# Substitutions in a nanobody against UPF0301 protein IW245_006630

The target, bacterial UPF0301 protein IW245_006630: MRHEPDMTGGMAVELLAGRLLVASPMLRDPNFERTVVLLVSHDETGALGVVLNRATEVRVLEVLPAWGRLAGEPGVLFEGGPVQPEAAICLARTRPDAKELPGFLPIHAGVGTVDLSGDPDGLGEQLLGLRVFAGYAGWGAGQVESEIAEGSWFVYDALPGDPFMPRPDDLWGMVLRRQGGLTAALAQYPADPTLN

The starting nanobody: QVQLVESGGGMVQPGGSLRLSCAASGFTFGDYTMSWVRRAPGKGPEWVSSIYKDGSITSYADSVEGRFTISRDNAKNTLYLQMNSLKPEDTALYYCARGVQEPYILRFYWGQGTQVTVSS

The two are predicted to dock like this:
Amino acid sequence: MRHEPDMTGGMAVELLAGRLLVASPMLRDPNFERTVVLLVSHDETGALGVVLNRATEVRVLEVLPAWGRLAGEPGVLFEGGPVQPEAAICLARTRPDAKELPGFLPIHAGVGTVDLSGDPDGLGEQLLGLRVFAGYAGWGAGQVESEIAEGSWFVYDALPGDPFMPRPDDLWGMVLRRQGGLTAALAQYPADPTLN
Amino acid sequence: QVQLVESGGGMVQPGGSLRLSCAASGFTFGDYTMSWVRRAPGKGPEWVSSIYKDGSITSYADSVEGRFTISRDNAKNTLYLQMNSLKPEDTALYYCARGVQEPYILRFYWGQGTQVTVSS
Repeated sequence: MRHEPDMTGGMAVELLAGRLLVASPMLRDPNFERTVVLLVSHDETGALGVVLNRATEVRVLEVLPAWGRLAGEPGVLFEGGPVQPEAAICLARTRPDAKELPGFLPIHAGVGTVDLSGDPDGLGEQLLGLRVFAGYAGWGAGQVESEIAEGSWFVYDALPGDPFMPRPDDLWGMVLRRQGGLTAALAQYPADPTLN
Repeated sequence: QVQLVESGGGMVQPGGSLRLSCAASGFTFGDYTMSWVRRAPGKGPEWVSSIYKDGSITSYADSVEGRFTISRDNAKNTLYLQMNSLKPEDTALYYCARGVQEPYILRFYWGQGTQVTVSS
């Protein structure tokens, strides 16, 4: 039996950790236009997210030498958001048969954060993917809910592979297209709307 | 109380050399990867170099590779940056940085910085 989240009341509390925020085509903030954000945490004090689809040219081995060999292709840092660009978040996807991993904080569906201060030895055998993000996105109390209500962000379920997409430029359109219907048509919206 | 104190900066002509030091206290220095970060006037922070906790792995930004050498002495709780063939573009406030894992986030904590000025 179908059960819709209680989002219609405006005051309903639904925690969105593990979900994707997909920037509306009309969102023009340079920090977020055409981005896909994984929410890492969300509670009444705010939310923490990671932009998934903005690769940089900085190699992980340059900044985190012990971790570079674990970073999946393209093996670079990703720009995770505008807050504290010197901070890092490491996302990883565990194998289905993975043993408990010290310092791994689950988010959803085998995806979670890894303790970058720990020892990476032996960790790669337990993981299907790993990606390091510089900086993050943050929302204060009630802020992410307001931005969703205003239509700045669409909210969709994440697939476990989304944070590790090998072609990050394809992620925004792919998430929209897999929803089908009119949502899939949004994926054809040009990055510069004046071109059409 | 955690402290990182950078020293060894100064004024130098292009092509010159400087050696920066970072004295660490209040934590087990040998347990942490350490980094040098710089901030040029009017710019945001730029990562320069990192060294693994036991010194076995080092890395450098492309702009400094071949000219700068990071090292550490865990017995003395000291991080070093040897800077050779300095360029005017290297002018910046240089910080010693320690990465600390918090829930979800590796954050960096820095000292006061030491000024390096490269000018004719």

The target site combined hydrophobic strand residues (V40, L48, A88, I89, L105), a helical stretch around E62 to A66, and loops bearing Q84, E86, Y136 and D115 to D121. The binder's CDR3 lay against the strands and loops, and its CDR2 against the helix. Numbering runs sequentially along each chain, without an antibody scheme.

All structures and effects on binding were computed, and none was tested experimentally. Each variant was compared with the parent sequence, the best design up to that point.

## Y52H + I105V

Consider Y52H + I105V, which was predicted to hurt binding. In the parent sequence, Y52 rested on target A66, while I105 fitted against target L48, I89 and Y136. Valine is one carbon smaller and may have filled that hydrophobic patch less well. The variant could not be placed reliably on the target and was discarded.

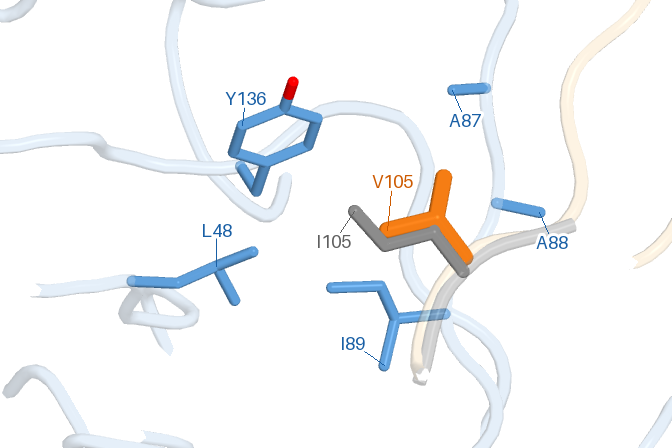
I105V beside target L48, I89 and Y136, with the old side chain gray, the new one orange and target residues blue. Dashes in these pictures mark polar contacts in a single prediction; some don't hold up in repeat predictions, and the text doesn't count them.

## Y52F + R107S

Y52F + R107S was a predicted regression from the parent sequence. Binder R107 had hydrogen-bonded to target Q84 and Y136, which serine was probably too short to reach. Y52F removed a hydroxyl from the ring beside target A66. Without a dependable model of the complex, the new contacts remained unknown.

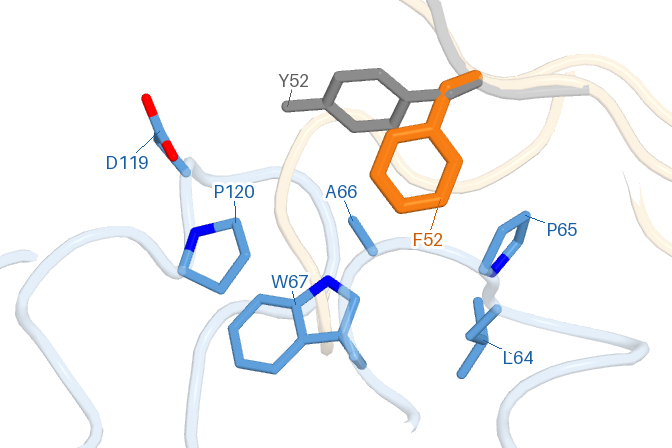
Y52F overlaid on the parent pose, near target P65, A66 and D119.

## S59N + Y104M

Introducing S59N + Y104M decreased the computed affinity. Binder S59 had hydrogen-bonded to the backbone of target E62, and Y104 had lain against target V40, S41, L48, L105 and T113. Asparagine extends the polar group farther out, and methionine replaces a flat ring with a flexible chain. Either could have spoiled the fit, although no clear binding mode emerged.

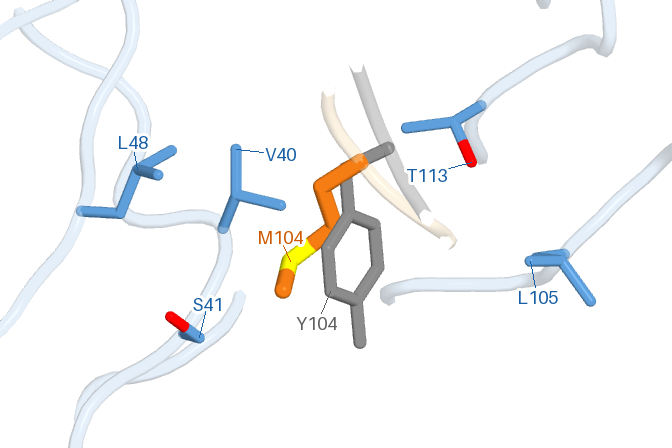
Y104M among target V40, L48, L105 and T113.

## S59F + Q101R

Next came S59F + Q101R, which was expected to weaken binding. Phenylalanine lacks the hydroxyl that had bonded to the target's E62 backbone. Binder Q101 had touched target D115 and hydrogen-bonded to the L116 backbone. Arginine might seem suited to a neighboring aspartate, but the model was too uncertain to support a salt bridge.

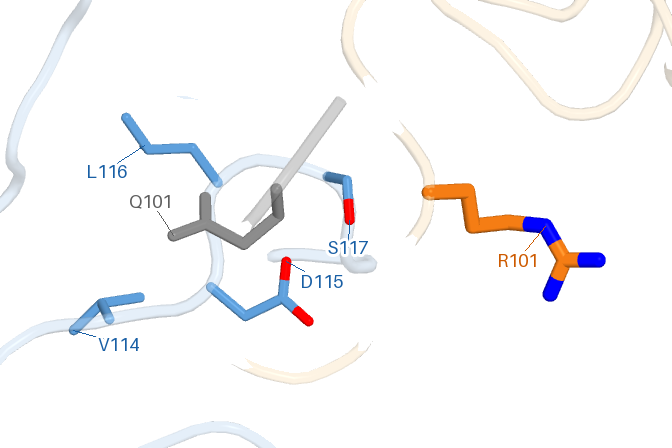
Q101R overlaid on the parent pose, near target D115, L116 and S117.

## P103L + R107F

P103L + R107F ranked below the parent sequence in predicted binding. Binder P103 had only grazed target L105, so it had little direct contact to lose. Phenylalanine, however, could not reproduce arginine's hydrogen bonds to target Q84 and Y136. That loss was a plausible cause, though the variant's placement was unresolved.

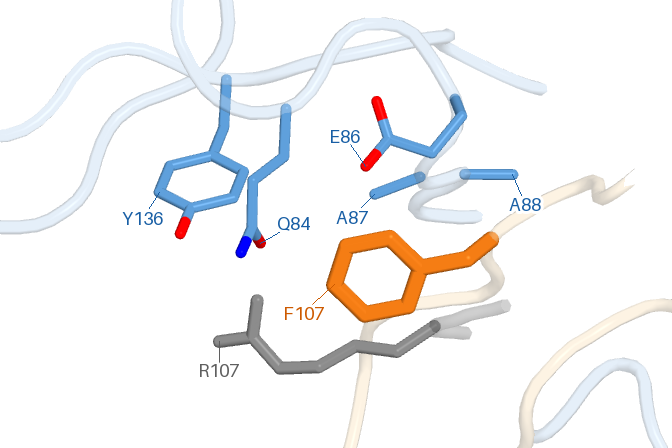
R107F near target Q84, E86 and Y136.

## I57F + Y104F

Introducing I57F + Y104F lowered the modeled affinity and left the pose uncertain. Binder I57 had sat against target P65 and A66, where a phenyl ring may have been too bulky. Y104F kept the ring beside target L48 and T113 but removed its polar group. The pairing did not separate these effects.

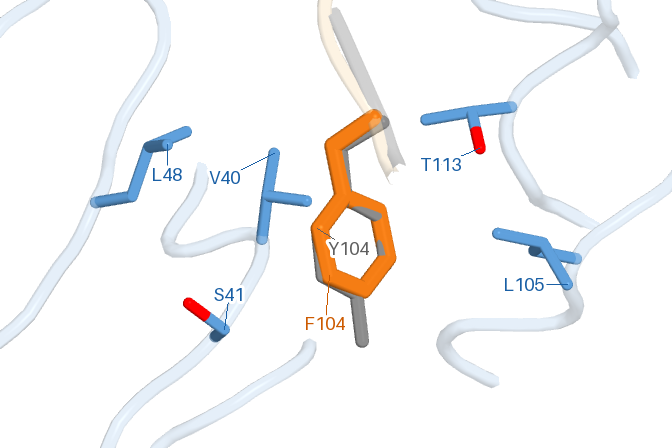
Y104F among target V40, S41, L48 and T113.

## Y104I + L106I

Take Y104I + L106I, which was predicted to impair binding. Binder L106 had formed a backbone-to-backbone hydrogen bond with target A88 and nestled against A88 and L116. Isoleucine branches closer to the backbone and might have disturbed this pairing, while position 104 lost its ring. No trustworthy pose was available to check either idea.

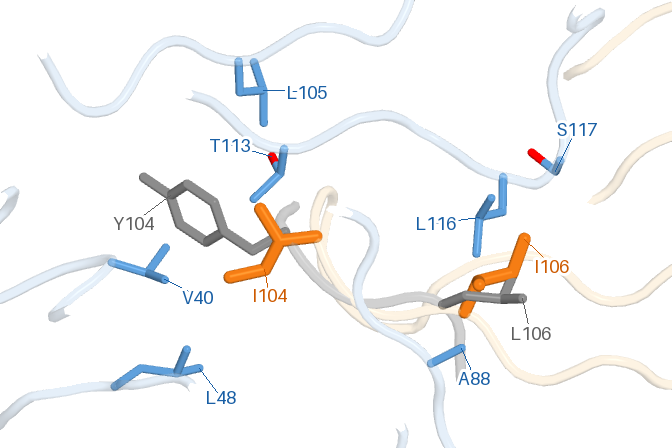
Y104I + L106I near target L48, A88, T113 and L116.

## S59F + I105Y

S59F + I105Y was a step backward in computed binding, with no well-defined complex. Both substitutions added bulk where the parent sequence already made contact. Tyrosine may have crowded target L48, I89 and Y136, and position 59 again lost its hydrogen-bonding group.

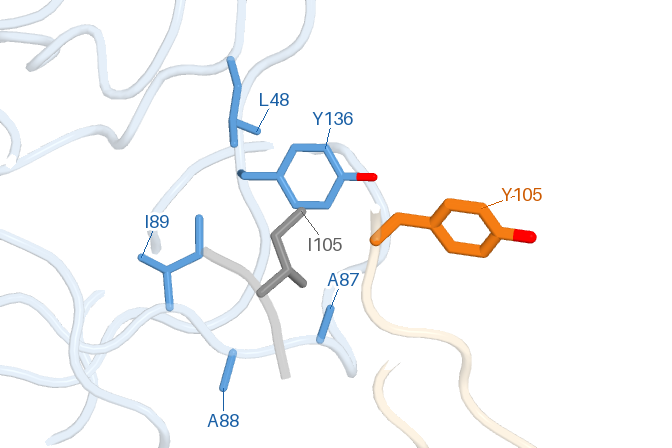
I105Y overlaid on the parent pose, beside target L48, I89 and Y136.

## S59F + R107Q

Introducing S59F + R107Q reduced the expected affinity. Glutamine can donate hydrogen bonds, but it is neutral and shorter than arginine, so it may not have bridged target Q84 and Y136. The bound geometry was unclear, and S59F, beside target E62, could equally have been responsible.

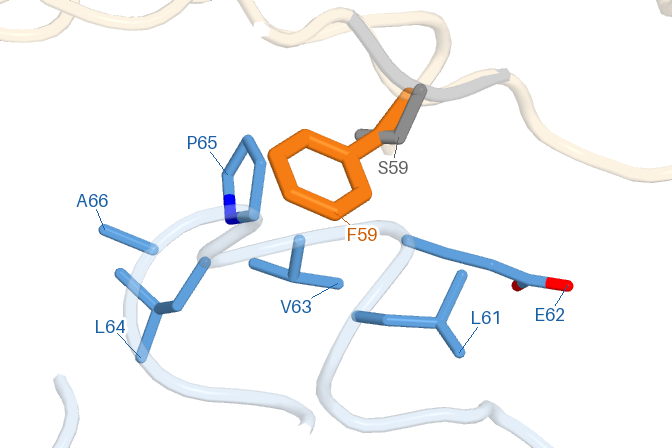
S59F overlaid on the parent pose, near target E62, V63 and P65.

## I105Y + R107I

Now consider I105Y + R107I, which hurt predicted binding and gave no convincing pose. The pair put a larger, more polar residue at the position facing target L48 and I89, and a hydrocarbon at the one facing Q84. Both probably matched their surroundings less well.

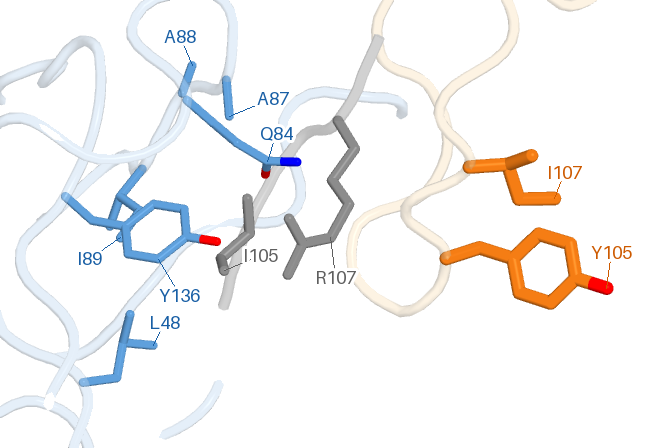
I105Y + R107I overlaid on the parent pose, near target L48, Q84, I89 and Y136.

## P103E + L106R

P103E + L106R fell short of the parent sequence in modeled binding. Both substitutions brought charge toward nonpolar target residues: glutamate near L105, and arginine near A88 and L116. Stripping water from unpaired charges is costly, a possible explanation that the uncertain model could not confirm.

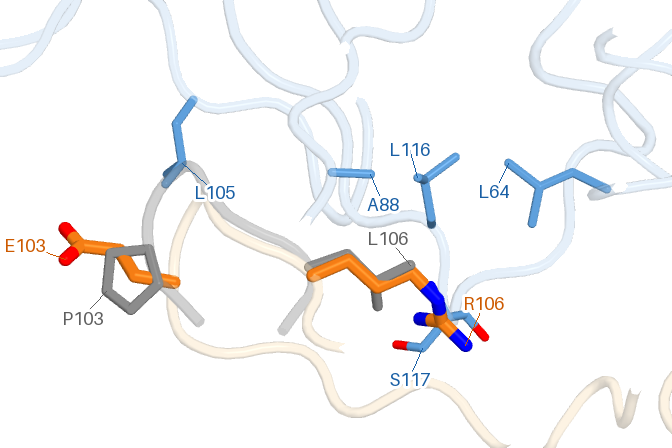
P103E + L106R near target A88, L105 and L116.

## S59V + L106I

Introducing S59V + L106I decreased the predicted affinity, again without a reliable placement. Valine is small but cannot supply serine's hydrogen bond to the target's E62 backbone. Isoleucine preserved leucine's size and hydrophobicity, so any cost beside target A88 presumably came from its shape.

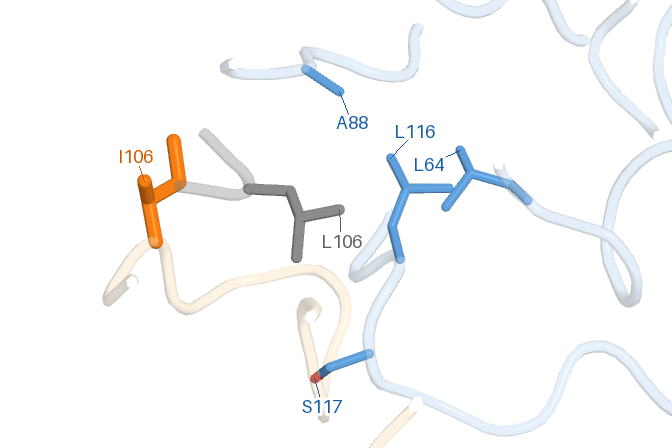
L106I overlaid on the parent pose, beside target A88, L116 and S117.

## Q101F + F108Y

The pair Q101F + F108Y was computed to weaken binding. Q101F removed the polar amide beside target D115 and L116, while F108Y added a hydroxyl to a ring that had rested on target E86. Losing the amide seemed the likelier cost, but the new contacts could not be established.

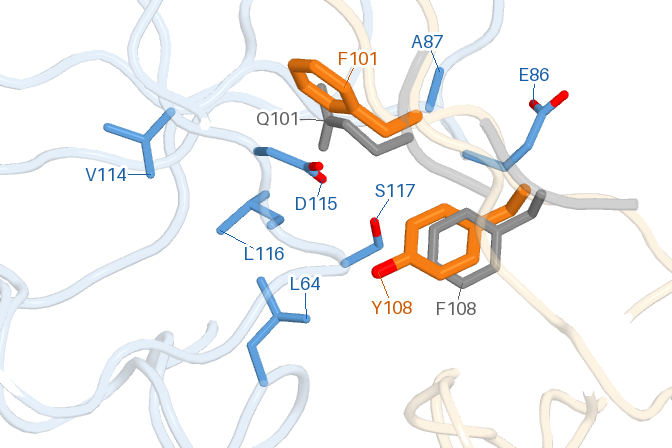
Q101F + F108Y near target E86, D115 and L116.

## S50V + Y104L

S50V + Y104L was a predicted setback, so the starting nanobody remained the parent sequence. Binder S50 had hydrogen-bonded to the backbone of target V63, which a valine side chain cannot do. Leucine offered neither a ring nor a polar group to target T113 and its neighbors. The pose was too doubtful to show which loss mattered.

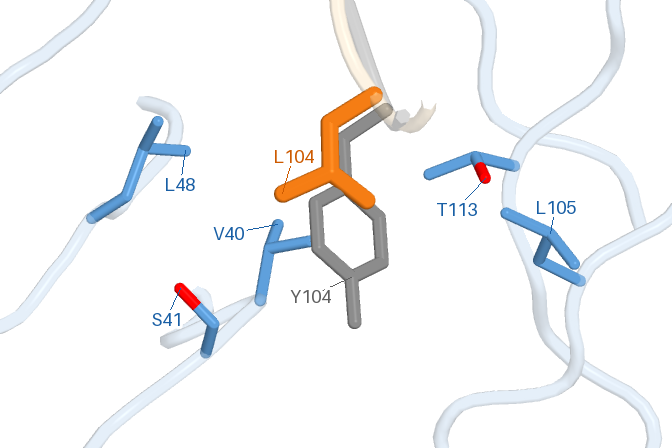
Y104L among target V40, L48, L105 and T113.

## Y52I + P103G

Introducing Y52I + P103G greatly increased the predicted affinity. Binder I52 lay against target P65 as well as A66, and neighboring K53 gained contact with target D119. G103, like the proline before it, only brushed target L105. The smaller residue at 52 may have let CDR2 settle closer, or glycine may have relaxed CDR3. Neither substitution was tested alone, and both entered the new parent sequence.

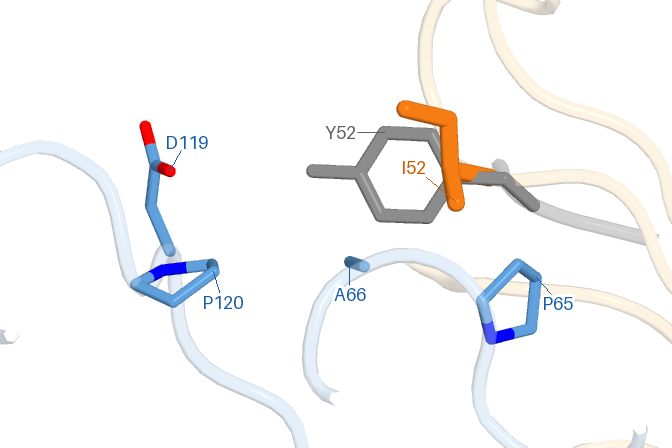
Y52I near target P65, A66 and D119.

## I52N + Y104H

Consider I52N + Y104H, which was predicted to help binding greatly. Binder N52 exchanged isoleucine's contacts with the helix for a hydrogen bond to target D119. H104 lost tyrosine's contact with target S41 but stayed against V40, L48, L105 and T113, adding a hydrogen bond to T113. A compact polar ring apparently suited this partly hydrophobic surface.

Elsewhere, binder K53 formed a salt bridge with target D121, binder Y32 touched target S117, and binder T33 made a backbone-to-backbone hydrogen bond with that serine. The gain could not be assigned to either substitution alone, and both were kept.

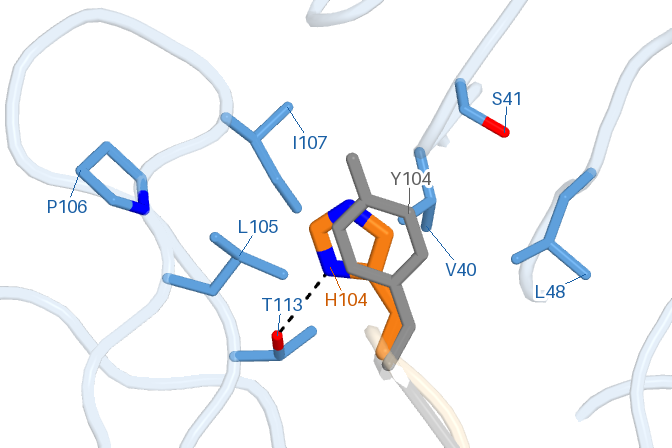
Y104H among target V40, L48, L105 and T113.

## The resulting design

The best design carried Y52N + P103G + Y104H and was predicted to bind far better than the start, with a confidently modeled interface.

Its sequence: QVQLVESGGGMVQPGGSLRLSCAASGFTFGDYTMSWVRRAPGKGPEWVSSINKDGSITSYADSVEGRFTISRDNAKNTLYLQMNSLKPEDTALYYCARGVQEGHILRFYWGQGTQVTVSS

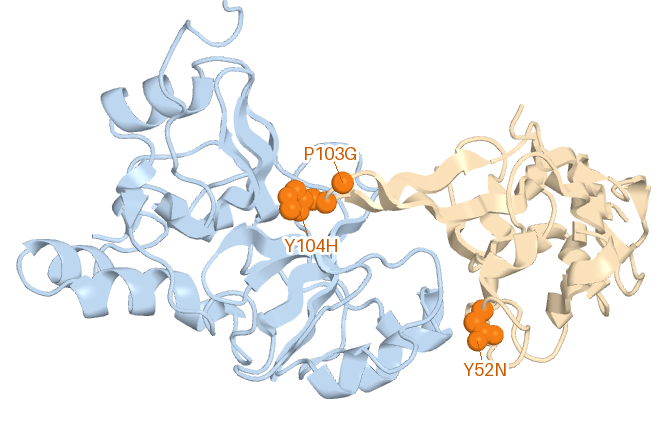
The final complex, with the target pale blue, the binder pale orange and side chains that differ from the start as orange spheres.

## What this target wants from a binder

The predictions favored a CDR3 with hydrophobic I105 against target L48, I89 and Y136, and L106 paired with the target's A88 backbone. Polar residues flanked this core: Q101 bonded to the target's L116 backbone, and the long R107 reached target Q84 and Y136. At 104, the favored designs had a ring capable of hydrogen bonding, and the best combined histidine there with glycine at 103.

In CDR2, the predictions favored serines at 50 and 59 for the backbone of the target helix, with hydrophobic I57 and framework W47 alongside. Polar N52 and positively charged K53 complemented target D119 and D121, while CDR1 engaged target S117.

Variants that enlarged or shrank I105, replaced L106, made 104 nonpolar, or replaced the hydrogen-bonding residues at 50, 59, 101 or 107 were all predicted to bind less well. Because every variant carried paired substitutions, the predictions argued against those combinations more firmly than against any single change.